Interviewer: The target is basic blue protein from the mallow family, Malvaceae, possibly just one domain of it. The binder is a 63-residue minibinder.

Target: MRRRAIIMVILMVLQFGAIHSKPTTYMVGDEDGWDSGLDMEGWTKGKTFHAGDFLVFTYDGQQFDVAVVNQTGHDSCSLNEGAKVFHSGNDKIQLAFGANYFIDTVADLCAAGMKMAINATAPPPSV

Starting design: QHHHQHQVQVQPEGDDKVRVRIGRLTLLFNPKTGSVEFSKKEDSYEYEKNREEVEEVLRQLQQ

Where do they meet?

Designer: On a site made mostly of target loops, including G61 to F64, C77 to A83 and the region around T105. The binder presents its fourth strand, the following loop and its first helix. All structures here are modeled, so every effect on binding is a prediction, not a measurement.

Interviewer: In the binder's helix, R51 hydrogen bonds to the backbone of target A83. Suppose I'm considering ordering R51D. Does it bind better or worse than the starting design?

Designer: Much worse; predicted binding drops sharply, and no reliable pose emerges. Aspartate is short and cannot donate a hydrogen bond as arginine does, which probably costs that link.

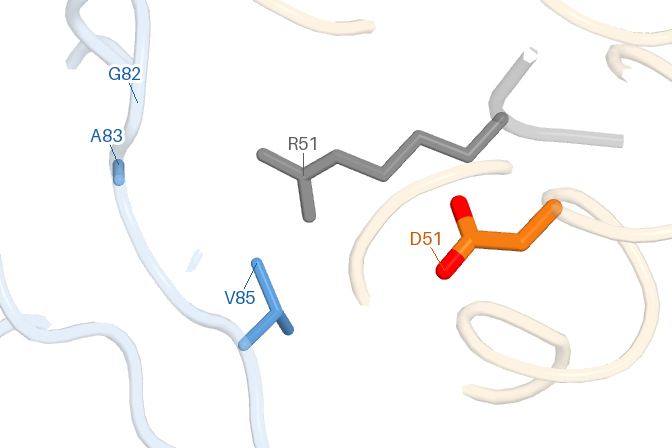
R51D near target G82, A83 and V85, with the old side chain gray, the new one orange and target residues blue. Here and below, any dashes link polar atoms that lie close in one sampled model; only those that persist from model to model count as bonds in the text.

Interviewer: E48, in the same helix, rests against target V85 and H87. Would E48V outcompete the starting design?

Designer: No, it is predicted to lose badly. Its placement is uncertain, but valine may be too short for that surface, and its branching near the backbone suits helices poorly.

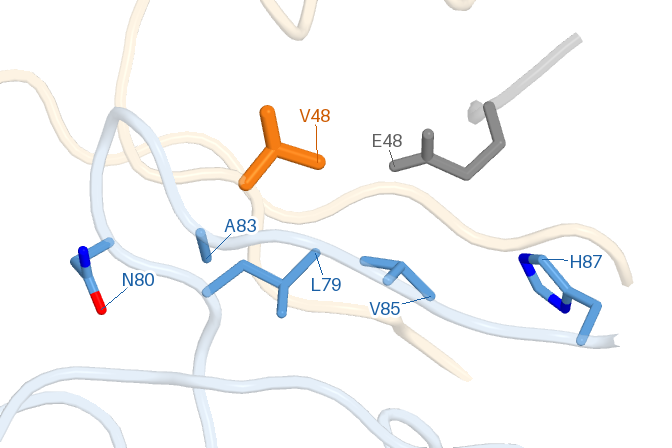
E48V beside target A83, V85 and H87.

Interviewer: The binder's loop residue F38 lies against target L79 and T105, with a backbone hydrogen bond to A107. Would binding suffer with F38D?

Designer: Yes, severely, in the prediction. No dependable complex forms, plausibly because a charge now stands where a ring covered a nonpolar patch.

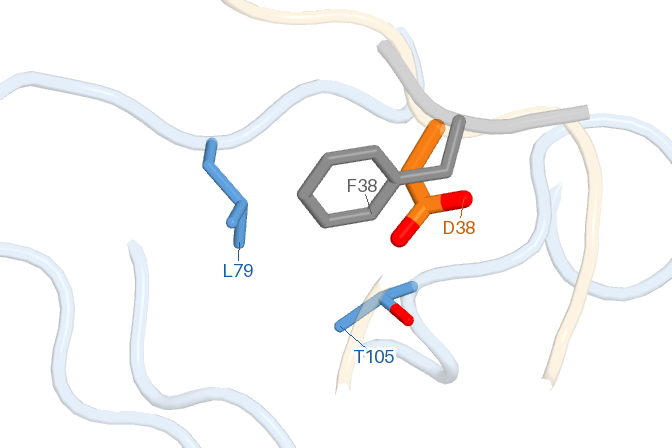
F38D with target L79 and T105.

Interviewer: G34, on the binder's fourth strand, just grazes target L79 and E81. What is your verdict on G34L?

Designer: Very unfavorable; computed binding goes far down, with no clear pose. Leucine may not fit, or the backbone may need a shape that glycine adopts more easily.

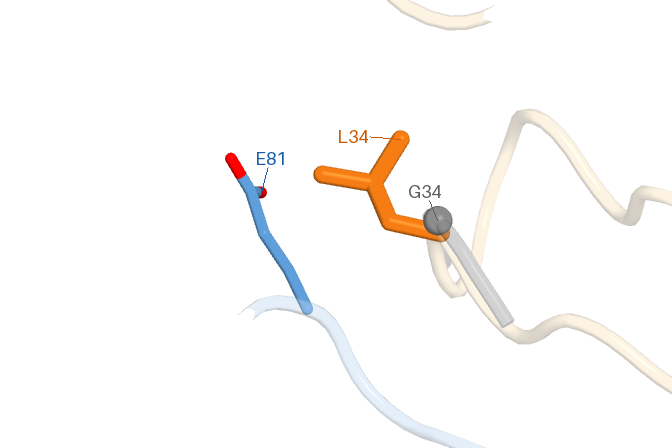
G34L next to target E81.

Interviewer: Does F38L, replacing the binder's ring against target L79 and T105, make the association less stable?

Designer: Yes, it is predicted to be less stable, though the loss is milder than with aspartate. The pose is again uncertain. Leucine may preserve some nonpolar contact without matching the ring's breadth.

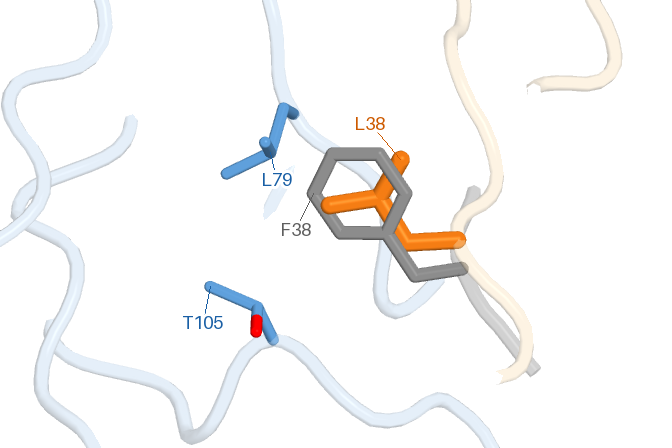
F38L alongside target L79 and T105.

Interviewer: On the binder's strand, E37 leans on target S78. Is E37S a poorer binder than the starting design?

Designer: No, it is predicted to be a far better one, and becomes the best design so far. Serine still contacts target S78, while binder E48 loses touch with target H87. Those contacts don't explain the gain. Perhaps a small, neutral side chain avoids the cost of partly burying a charge.

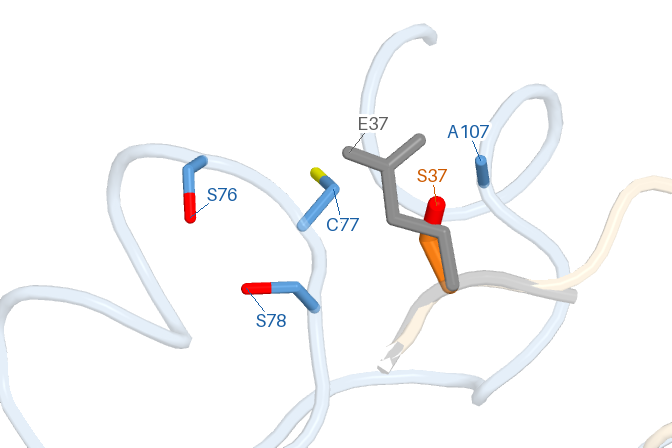
E37S among target S76, C77, S78 and A107.

Interviewer: With E37S carried forward, binder F38 contacts target L79 and keeps its backbone bond to A107. If I ordered F38S, would it bind better or worse?

Designer: Far worse, by prediction, and it finds no convincing position. Serine is probably too small and polar to cover the target's leucine.

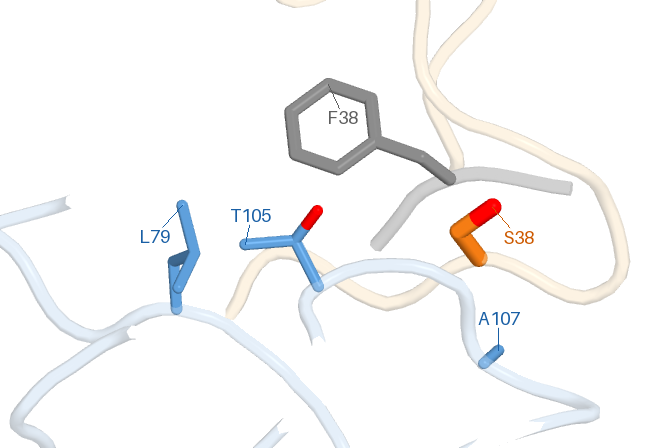
F38S with target L79, T105 and A107.

Interviewer: Would F38N, at that same contact with target L79, outcompete the best design so far?

Designer: No, I'd expect it to lose by a wide margin. Its pose is unresolved. Asparagine is larger than serine, but its amide is likely a poor partner for a hydrocarbon side chain.

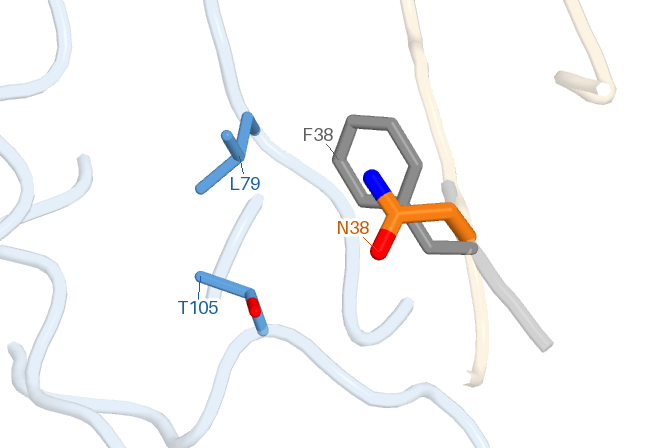
F38N near target L79 and T105.

Interviewer: Binder E48 now rests on target V85. Would binding suffer with E48I?

Designer: Yes, modeled binding suffers greatly, leaving no trustworthy pose. Isoleucine might seem a natural partner for valine, but glutamate's reach, charge or compatibility with a helix may matter more.

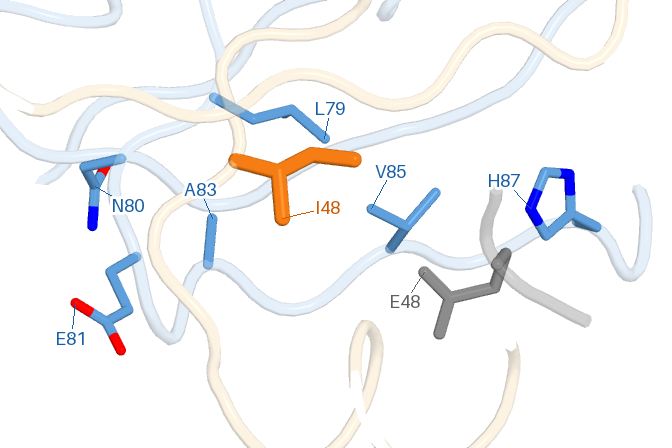
E48I facing target A83, V85 and H87.

Interviewer: K40, in the binder's loop, only brushes target V106. How do you judge K40R?

Designer: Neutral; predicted binding is about flat, so lysine stays. Arginine also just skims V106, which suggests a peripheral position. Binder S44 loses its hydrogen bond to target D65, and binder Y45 its contact with target H87, at no evident cost.

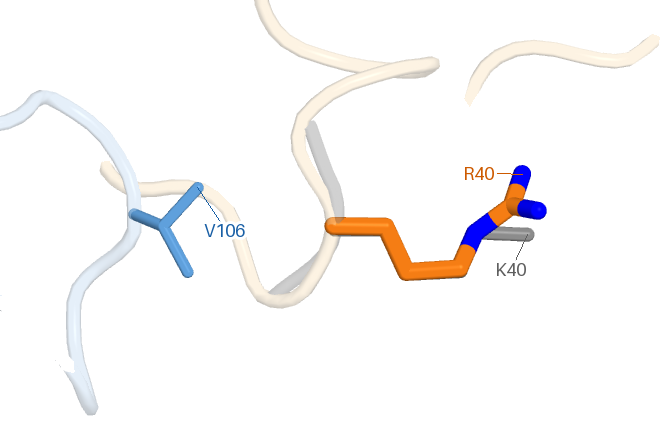
K40R beside target V106.

Interviewer: The binder's strand residue V36 touches target L79 and hydrogen bonds to it, backbone to backbone. Does V36M destabilize the association?

Designer: Yes, the computed association is much less stable. Methionine keeps both interactions, so the contacts offer no explanation. Valine's compact shape and preference for strands may hold this segment better.

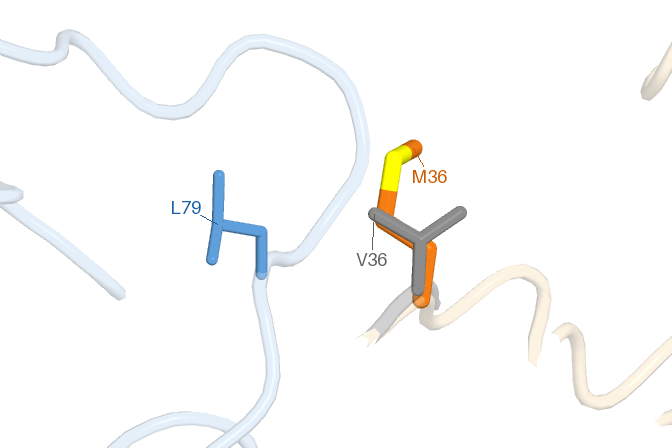
V36M against target L79.

Interviewer: E48A shortens the binder side chain lying on target V85. Is it a poorer binder than the best design so far?

Designer: Yes, far poorer in the prediction, with no settled pose. Alanine favors helices, so helix stability alone is unlikely to explain this position. Valine, isoleucine and alanine all lack glutamate's length and charge, and either could matter.

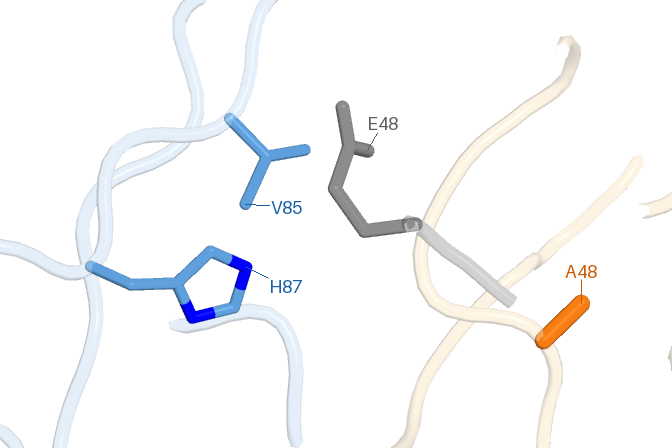
E48A with target V85 and H87.

Interviewer: S35, on the binder's strand, hardly reaches target S78 and L79. Before I order S35W, does it bind better or worse?

Designer: Worse; expected binding falls steeply. The variant cannot be placed reliably, perhaps because tryptophan's rigid double ring is too bulky here.

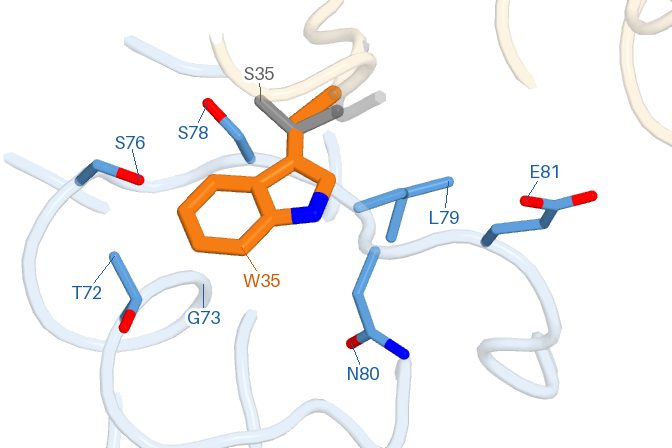
S35W amid target T72, S78, L79 and N80.

Interviewer: R51F puts a ring where the binder hydrogen bonds to the backbone of target A83. Would it outcompete the best design so far?

Designer: No, it is predicted to fall far behind, and its pose is unclear. The ring supplies bulk but no hydrogen bond donor, which this position seems to need.

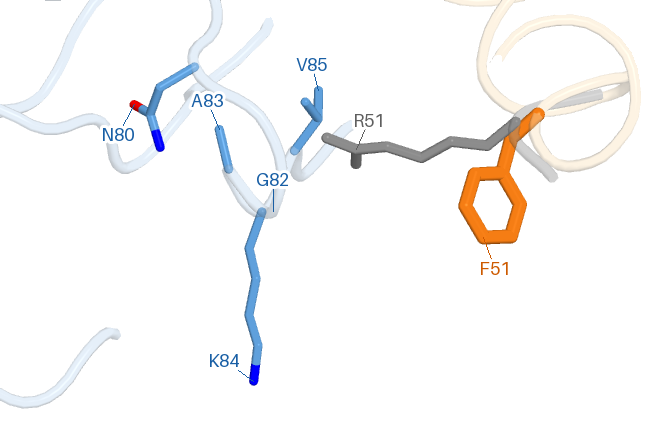
R51F near target G82, A83 and V85.

Interviewer: Back at binder S35, with its glancing contact to target S78 and L79, would S35L hurt binding?

Designer: No, predicted binding improves, making this the best design so far. Leucine nestles against target T72, S78 and N80. Binder K41 also gains contact with target Q62, while binder S44 loses its bond to target D65. Leucine probably fills space that serine leaves open, with a shape that fits more easily than tryptophan's. Even polar residues offer carbon atoms to lean on.

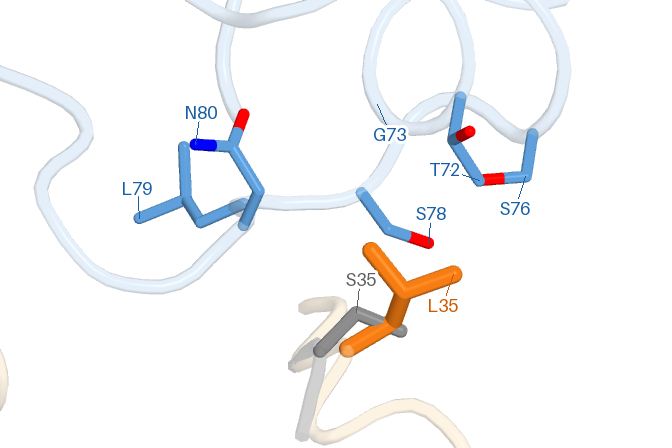
S35L among target T72, S78 and N80.

Interviewer: With S35L/E37S in place, binder F38 still meets target L79 and bonds to the A107 backbone. What is the verdict on F38N here?

Designer: Strongly unfavorable; modeled binding plunges, with no credible pose. The added leucine apparently cannot make up for losing the ring.

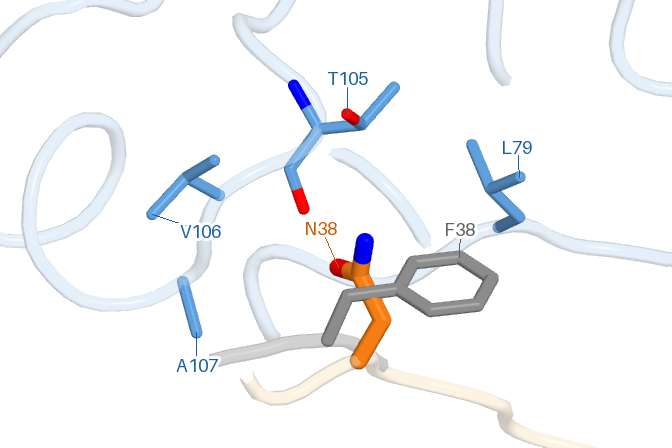
F38N with target L79, T105, V106 and A107.

Interviewer: K40A trims the binder lysine that skims target V106. Does the association become less stable?

Designer: No, predicted stability is about the same, and lysine is kept. Alanine makes similarly faint contact. Together with arginine, it suggests that neither length nor charge matters much here.

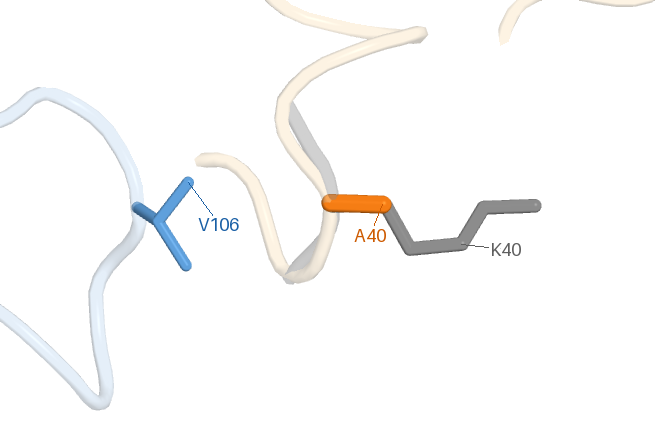
K40A next to target V106.

Interviewer: R51L replaces the binder arginine bonded to the backbone of target A83. Is it a poorer binder than the best design so far?

Designer: Yes, it is computed to be much poorer. Leucine makes no consistent contact with the target, and although binder S44 regains its bond to target D65, that does not compensate. As with aspartate and phenylalanine, the missing donor is a likely cause.

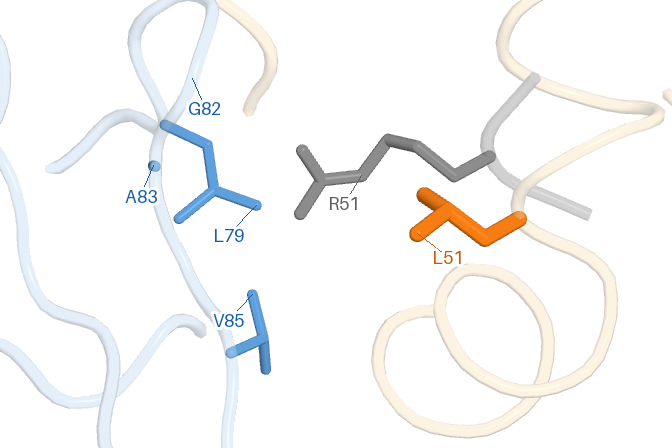
R51L near target L79, G82, A83 and V85.

Interviewer: Which design ranks highest overall?

Designer: S35L/E37S, which is predicted to bind far better than the start and has a confidently modeled interface.

Final design: QHHHQHQVQVQPEGDDKVRVRIGRLTLLFNPKTGLVSFSKKEDSYEYEKNREEVEEVLRQLQQ

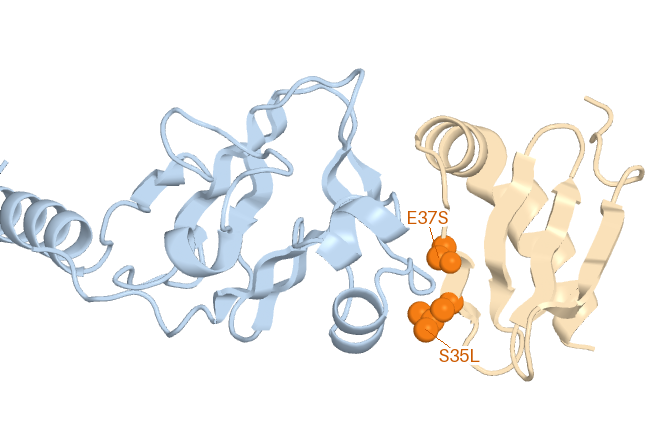
The whole final complex, with the target pale blue, the binder pale orange and the S35L/E37S side chains as orange spheres.

Interviewer: So what does this target want from a binder?

Designer: The predictions favor backbone hydrogen bonds from binder V36 to target L79 and from binder F38 to target A107, with well-fitted side chains around them. Along the binder, that means glycine at 34, leucine at 35, compact valine at 36, small neutral serine at 37 and an aromatic ring at 38 covering target L79. Position 40 tolerates both replacements tried.

In the binder's helix, they favor glutamate at 48 against target V85 and arginine at 51 reaching the backbone of target A83. Binder K41 bonds to the backbone of target G61 and F64, binder S44 bonds to target T105, and binder Y47 rests on target L79, though no variant tests these.

The predictions argue against small or polar residues at binder position 38, leucine at 34, tryptophan at 35, methionine at 36, aspartate at 51, and nonpolar replacements at 48 or 51. Added nonpolar bulk is favored only where there seems to be room for it, as with leucine at 35.